# NinB minibinder: reading the interface change by change

Target, NinB protein: MQGIGNVKSITRDFITGKAIVAVQFDSVLPQELQNLSNQEKYQITIDKPRKKRSLDANGMLWACIGEIAATLNVDKWQIYLQMLKRYGKYTYIVVKENVVDAVKRQWRECEVIGEIDIHGSKGIQMLCYFGSSTYDSKEFSVLLNGVIAEMQDIGLQPPPSKEMRKALERLEKNEQNKIGTG
Starting design, a 65-residue minibinder: MSYAEQLQELFEENEDIVGPEPIKKATFTEEEWKQILEISDAMLEVFQEAEEAGKEEEIFEFLMN

The two are predicted to dock like this:
């Protein structure tokens, strides 16, 4: 059972001392509620929802990348990584030297930018670029506008401004609905 | 907890060391260095456990998709 919702109340059972968290779901299938039992033990996870772009916005981004890739005769993934590097969200991390290769395997667009010495020990500072599915609407707009600029630079026609605006507005609405205003 | 959730939690709990600006300190305290080593080891463990379980796609989806 999974759902989007909010915490309604937090209390304690005065006999057992255990915490009680009441949650409200935005929607849930009645059968999922009926399948719950107070005689069963469950693993319970409450996370802040990550804001994902609407399918239209993400689809538009990949359509633009696909057109660039086809025009330049380059793999779509290569164009995507270059766009992330130029316009994308990033973070810095510091890791032990023996962790660098694992980071490079998992974080496909990253680079070593320096070393940090502490009493003869070495930390490696890396710059790592996030994939677009983790972006909020503002971060996604920066990326999409950058890709549009790249399209125009090579003579391609960008998506119509109205379609672009609608896709971003849907992304922003999804962002607000998932956060909730309780 | 999924491997993606473990990694997300690790980054959120360590914003002083994982963040949008490069570290410009010339030196670190021993406590700061212990944090770096712990975070570095925790990241490696998540990556290795995901690989061993055949769930590298969870890490990829979190980081790159």
């Amino acid at each position: 059972m999974q759902g989007i919702g909010n915490v309604k109340s937090i209390t304690r059972d005065f006999i057992t001392g255990k915490a009680i968290v009441a949650v409200q779901f935005d929607s849930v299938l009645p059968q999922e509620l009926q399948n719950l039992s107070n005689q069963e033990k469950y693993q319970i996870t409450i996370d802040k929802p990550r804001k994902k772009r609407s399918l239209d916005a993400n689809g538009m981004l990949w359509a633009c990348i696909g057109e660039i890739a086809a025009t330049l005769n380059v793999d779509k993934w290569q164009i995507y990584l270059q766009m992330l590097k130029r316009y994308g969200k990033y973070t810095y991390i510091v890791v032990k030297e023996n962790v660098v290769d694992a980071v490079k395997r998992q974080w496909r667009e990253c680079e070593v930018i320096g070393e940090i010495d502490i009493h003869g020990s070495k930390g490696i500072q890396m710059l790592c670029y996030f994939g677009s599915s983790t972006y909020d609407s503002k971060e996604f707009s920066v990326l999409l506008n950058g890709v549009i600029a790249e399209m125009q630079d090579i003579g391609l026609q960008p998506p119509p401004s109205k379609e672009m605006r609608k896709a971003l507005e849907r992304l922003e609405k999804n962002e607000q609905n998932k956060i909730g205003t309780g | 907890m999924s491997y993606a959730e473990q990694l997300q939690e690790l980054f959120e709990e360590n914003e002083d060391i994982v963040g949008p600006e490069p570290i410009k300190k010339a030196t670190f305290t021993e406590e700061e260095w212990k944090q770096i080593l712990e975070i570095s080891d925790a990241m490696l463990e998540v990556f290795q456990e995901a690989e061993e379980a055949g769930k590298e796609e969870e890490i990829f989806e979190f980081l790159m998709n």

NinB is a bacteriophage lambda recombination protein. All structures and contacts here are computed models, and whether each change helps or hurts binding is likewise a computer prediction that no experiment has checked.

## The site

The target offers a mostly greasy surface with charged and polar edges. Its strands supply Thr91 to Val95, Ile116 and Ile118; its helices supply Trp77, Val99, Ala102, Val103, Gln106 and Trp107. Lys96, Arg108 and Glu109 add charge in the loops.

In the starting model, the binder's Phe11 (helix 1) rests on Trp107, while Ile23 and Phe28 (loop) and Trp33 (helix 2) cover the strands. Phe47 (helix 2) sits on Ala102, Val103 and Gln106. Phe60 and Leu63 (helix 3) reach the Trp77, Trp107 and Arg108 corner. Binder Asp41 forms a salt bridge with target Lys96.

## The loop over the strands

Trial 1 makes one change, I23V, in the loop between helices 1 and 2. It is predicted to bind about as well as the starting design, which stays the running best. Ile23 touches target Val94 and Ile116, and its backbone hydrogen-bonds to Gln125; Val23 keeps only Val94 in the model. Both side chains are greasy and differ by one carbon, which may be why so little changes.

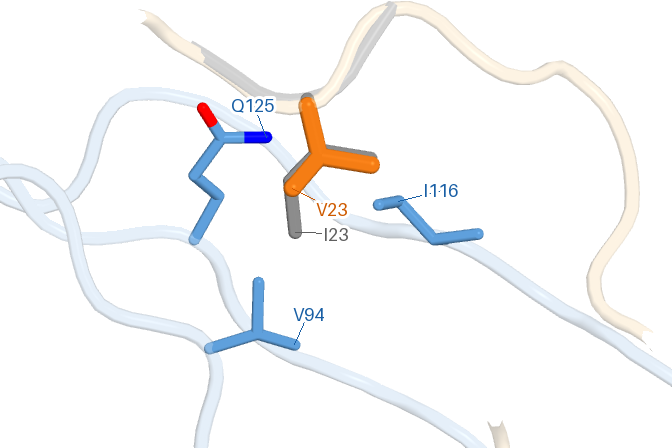
Close-up of I23V with target residues Val94, Ile116 and Gln125; the old side chain is gray, the new one orange and the target blue. These views use one predicted model apiece and draw its polar contacts as dashes; some don't hold up in repeat predictions, and the text doesn't count them.

Trial 2 combines I23V with G19S and A26H, all in this loop. Again no real difference is predicted, and the running best stays. Ser19 keeps the backbone hydrogen bonds to target Thr91 and Tyr92. Val23 now keeps Ile116 and the Gln125 bond but loses Val94, while His26 gives up only a faint touch on Asp117. The small net change in contacts fits the flat result.

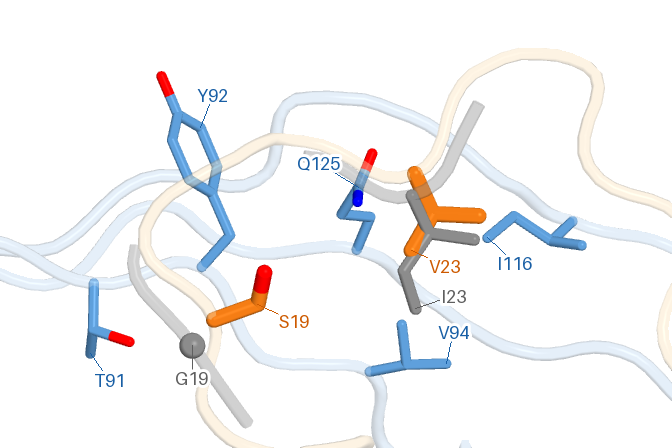
Close-up of I23V and G19S with target residues Thr91, Tyr92, Val94, Ile116 and Gln125.

## Helix 3 and the tryptophan corner

Trial 3 pairs L37I in helix 2 with F60V in helix 3. The pair is predicted to bind worse and is not carried forward. In the running best, Leu37 lies against target Lys96 and Phe60 against Trp77 and Arg108. The variant has no reliable modelled pose, so its new contacts are unknown. Losing an aromatic ring beside Trp77 may contribute, but the two changes are not separated.

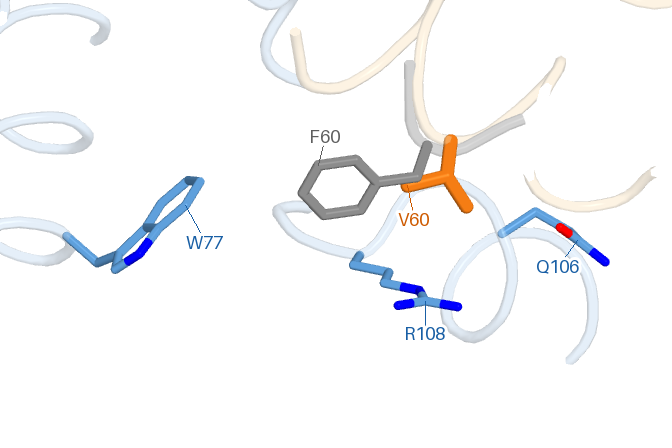
Close-up of F60V with target residues Trp77, Gln106 and Arg108.

Trial 4 changes the same helix 3 residue alone: F60Y. It is predicted to bind better and becomes the running best. Tyr60 still covers Trp77 and Arg108, and it adds contact with Trp107 and hydrogen bonds to Trp77 and Glu109. The likely reason is that tyrosine keeps the ring and brings a hydroxyl to a corner with polar partners. Elsewhere, binder Glu57 gains a salt bridge with Arg108, while Glu51 loses its hydrogen bond to Gln106.

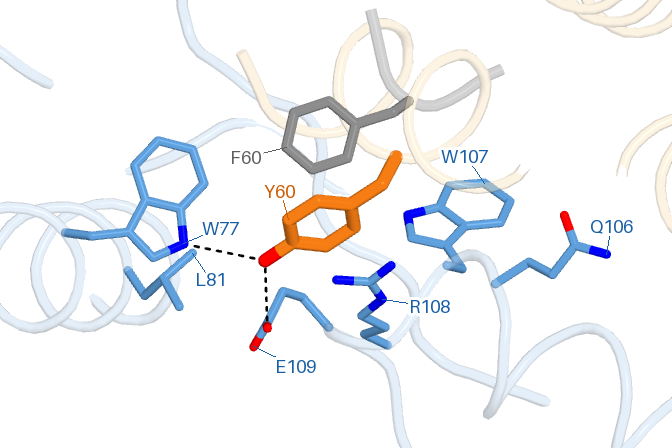
Close-up of F60Y with target residues Trp77, Leu81, Gln106, Trp107, Arg108 and Glu109.

Trial 5 joins K25D in the loop to L63F near the end of helix 3. Together they are expected to help, and the design becomes the new running best. Leu63 touches target Trp107; Phe63 keeps that contact and adds Phe130, with the backbone pairing to Gly131 intact. Asp25 only grazes Ile118. The larger aromatic side chain is a plausible source of the gain, though K25D is not ruled out.

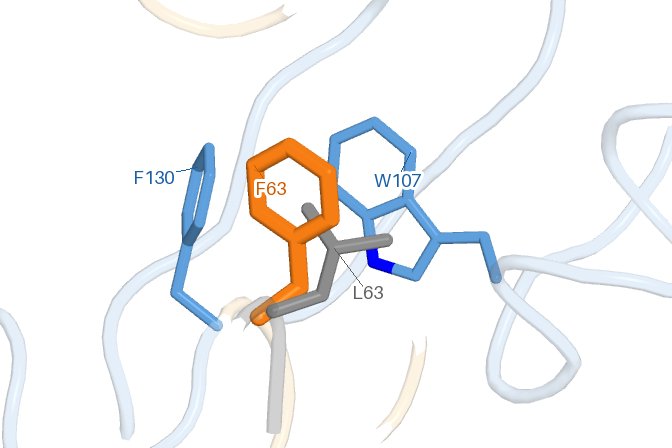
Close-up of L63F with target residues Trp107 and Phe130.

Trial 6 tests A26S in the loop with F63I in helix 3. The pair is predicted to bind much worse, so the running best stays. Ile63 holds Trp107 and the Gly131 backbone bond but drops Phe130, and Ser26 loses Ala26's contact with Ile118. The salt bridge from Glu57 to Arg108 also disappears. Less greasy contact at both positions fits the drop, but the shares cannot be divided.

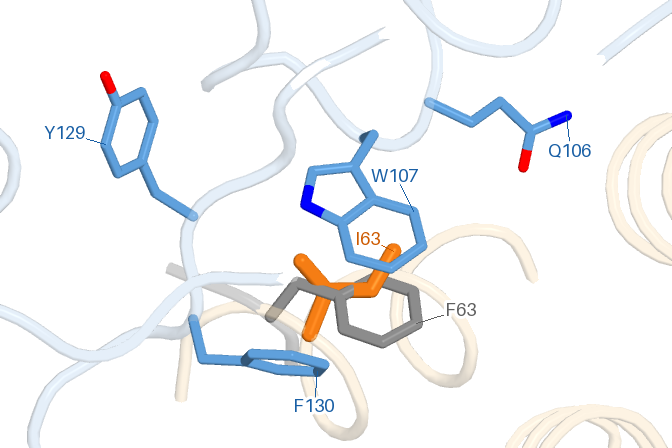
Close-up of F63I with target residues Gln106, Trp107, Tyr129 and Phe130.

## The helix 1 end and the middle of the interface

Trial 7 brings I17F at the end of helix 1 together with E57R in helix 3. It is expected to hurt badly, and neither change is kept. Ile17 packs against target Val94 and pairs with its backbone; Phe17 has no lasting contact. Glu57 bridges to Arg108, whereas Arg57 would set like charges near each other. Either loss could matter.

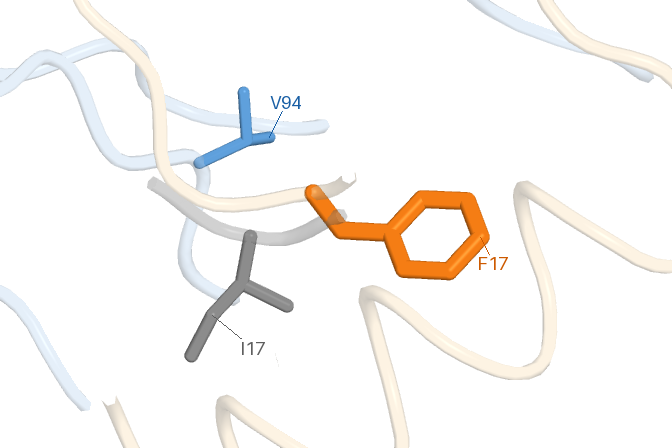
Close-up of I17F with target residue Val94.

Trial 8 is a single change in helix 2, F47L. It is predicted to bind more weakly, and the running best holds. Leu47 touches the same three target residues as Phe47, namely Ala102, Val103 and Gln106, and keeps the backbone hydrogen bond to Gln106. The contact list therefore does not explain the loss; the smaller, non-aromatic side chain may simply fill the site less well.

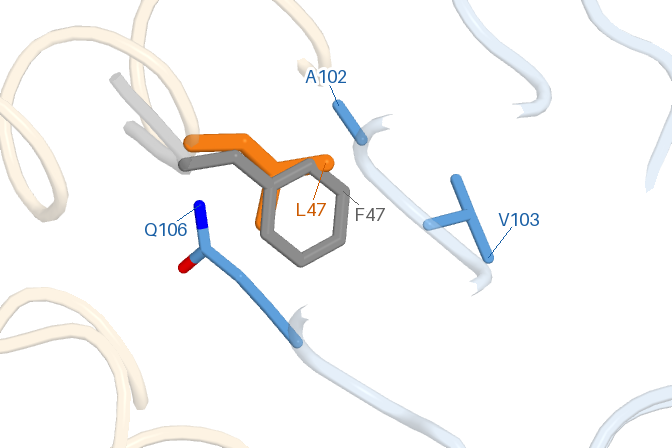
Close-up of F47L with target residues Ala102, Val103 and Gln106.

Trial 9 returns to the loop with I23V alone, now on the improved background. Predicted binding is about unchanged, and the running best stays. Val23 loses Val94 but keeps Ile116 and the Gln125 bond. Binder Asn14 gains contacts with Ile93 and Val94 while Gly19 loses its bonds to Thr91 and Tyr92, a trade that may leave little net effect.

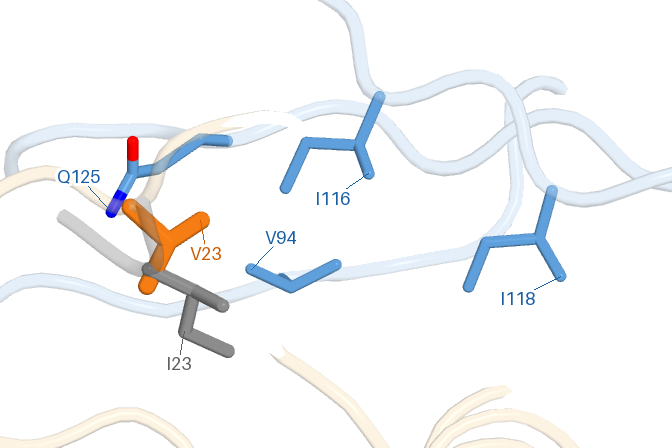
Close-up of I23V with target residues Val94, Ile116, Ile118 and Gln125.

Trial 10 makes three changes: F11T in helix 1, E21Q in the loop and E56L in helix 3. The set is predicted to bind far worse and is dropped. Phe11 covers target Trp107, Glu56 lies on Gln106, and Glu21 barely meets Tyr92. No trustworthy pose exists for the variant. Replacing a greasy ring with small, polar threonine beside a tryptophan is one possible cause among three.

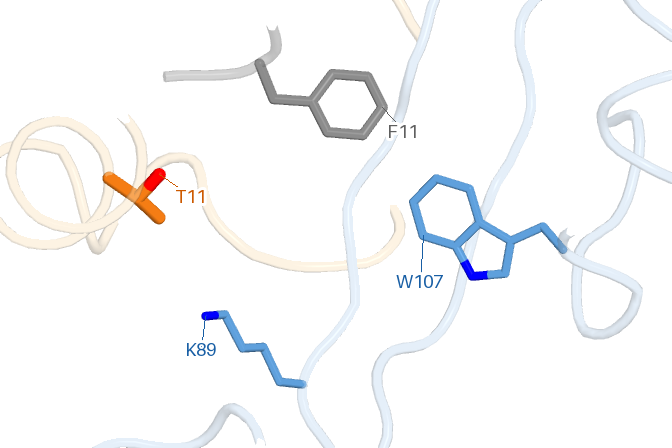
Close-up of F11T, laid onto the earlier design's pose, with target residues Lys89 and Trp107.

## Trp33 and its neighbours

Trial 11 combines D25E in the loop with W33I and L44M in helix 2. A large loss is predicted, leaving the running best in place. Trp33 spans target Ile116, Ile118 and Ser121 and hydrogen-bonds to the backbone of the last two; Ile33 touches only His119. Met44 keeps Val99 and adds Ala102, and Glu25 has no steady contact. The loss of tryptophan's broad, hydrogen-bonding side chain is the most visible change, though not an isolated one.

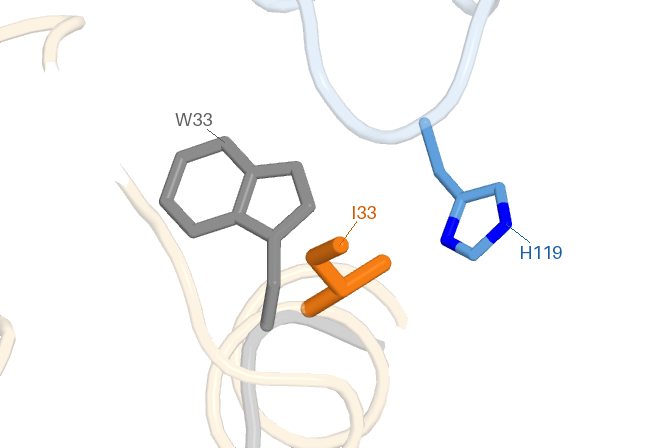
Close-up of W33I, with the old binder laid onto the new pose, and target residue His119.

Trial 12 changes that position alone: W33Q. It is predicted to bind worse, and Trp33 stays. Gln33 retains a hydrogen bond to the backbone of Ile118 and touches His119, but it loses Ile116 and Ser121. A polar side chain probably cannot replace the greasy surface of tryptophan here.

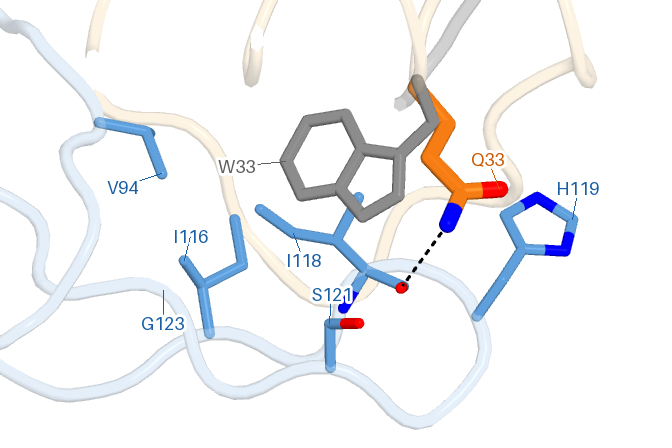
Close-up of W33Q with target residues Val94, Ile116, Ile118, His119, Ser121 and Gly123.

Trial 13 makes the single loop change A26Y. This too is expected to hurt, so alanine remains. Ala26 rests on target Ile118; Tyr26 finds no steady partner, and nearby Trp33 loses its hydrogen bonds to the backbone of Ile118 and Ser121. Tyrosine may be too bulky for this spot.

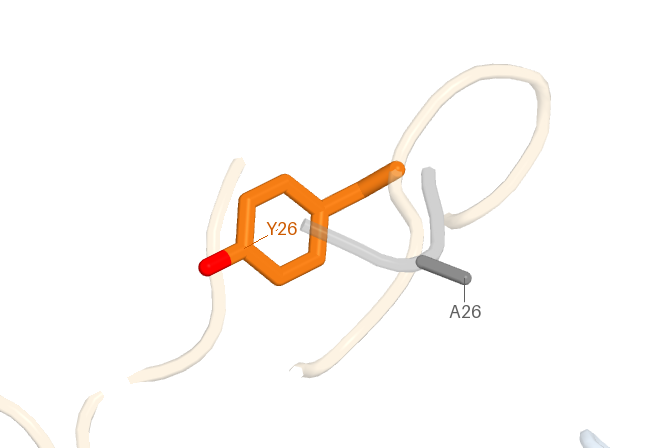
Close-up of A26Y, with the old binder laid onto the new pose; no target residue is close enough to be drawn.

## Across helices 1, 2 and 3

Trial 14 sets F47L in helix 2 beside Y60D in helix 3. The double change is predicted to bind much worse and is not kept. It puts leucine where Phe47 covers Ala102, Val103 and Gln106, and a short, charged aspartate where Tyr60 meets Trp77 and Arg108. The variant's pose is unreliable. F47L is already unfavorable alone in the predictions, and losing Tyr60's ring may add to that.

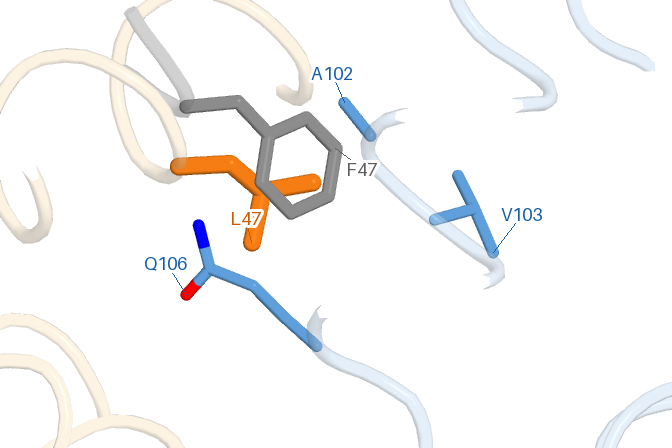
Close-up of F47L with target residues Ala102, Val103 and Gln106.

Trial 15 changes F11V in helix 1, I23V in the loop and M64I in helix 3. The trio is predicted to bind better and becomes the running best. Val11 still touches Trp107, and Val23 keeps Ile116 and Gln125. Ile64 gains Trp77 and holds Trp107 and Glu109, but gives up Tyr129 and Phe130. Asn14 and Glu15 also gain hydrogen bonds, to Val94's backbone and to Thr91. Since I23V alone is twice neutral, the gain may lie with the other two changes or with the combination.

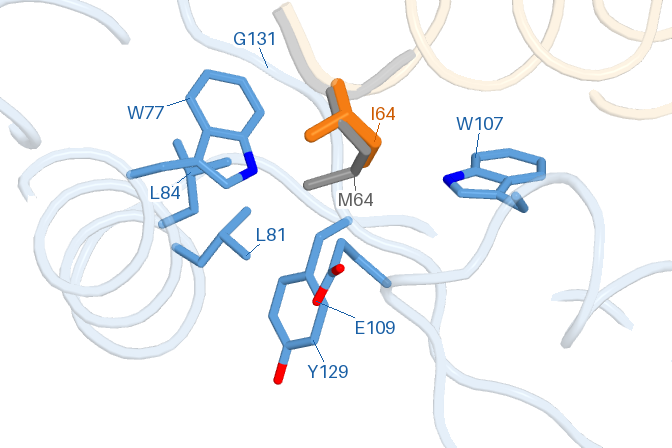
Close-up of M64I with target residues Trp77, Leu81, Leu84, Trp107, Glu109, Tyr129 and Gly131.

## The final design

The overall best is the Trial 15 design, carrying F11V, I23V, K25D, F60Y, L63F and M64I. It is predicted to bind far better than the starting design.

Final design: MSYAEQLQELVEENEDIVGPEPVKDATFTEEEWKQILEISDAMLEVFQEAEEAGKEEEIYEFFIN

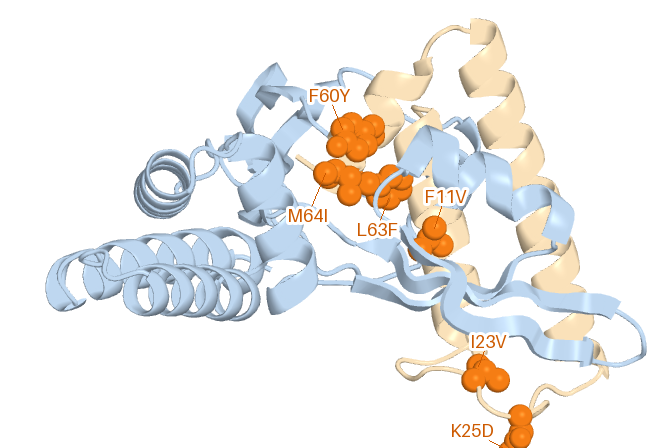
The whole final complex, with the target pale blue, the binder pale orange and the side chains that differ from the start shown as orange spheres.

## What this target wants from a binder

The predictions favor broad, greasy coverage with polar groups at chosen points. Position 33 wants tryptophan over Ile118 and its neighbours; glutamine is unfavorable alone, and isoleucine fares badly in a combination. Position 47 wants phenylalanine against Ala102, Val103 and Gln106, with leucine a weaker substitute.

At the tryptophan corner, position 60 favors tyrosine, which pairs a ring with a hydroxyl. Position 63 appears to favor phenylalanine near Trp107 and Phe130, though it is never tested alone. Positions 11 and 64 accept valine and isoleucine in the final combination, while polar threonine at 11 appears only in a poor one.

In the loop, position 23 takes isoleucine or valine equally well. Position 26 is best left as alanine: tyrosine is predicted to hurt, although histidine is neutral in an early combination. Acidic Asp41 and Glu57 suit Lys96 and Arg108, and a positive charge at 57 is best avoided, though that advice rests on charge and one mixed trial.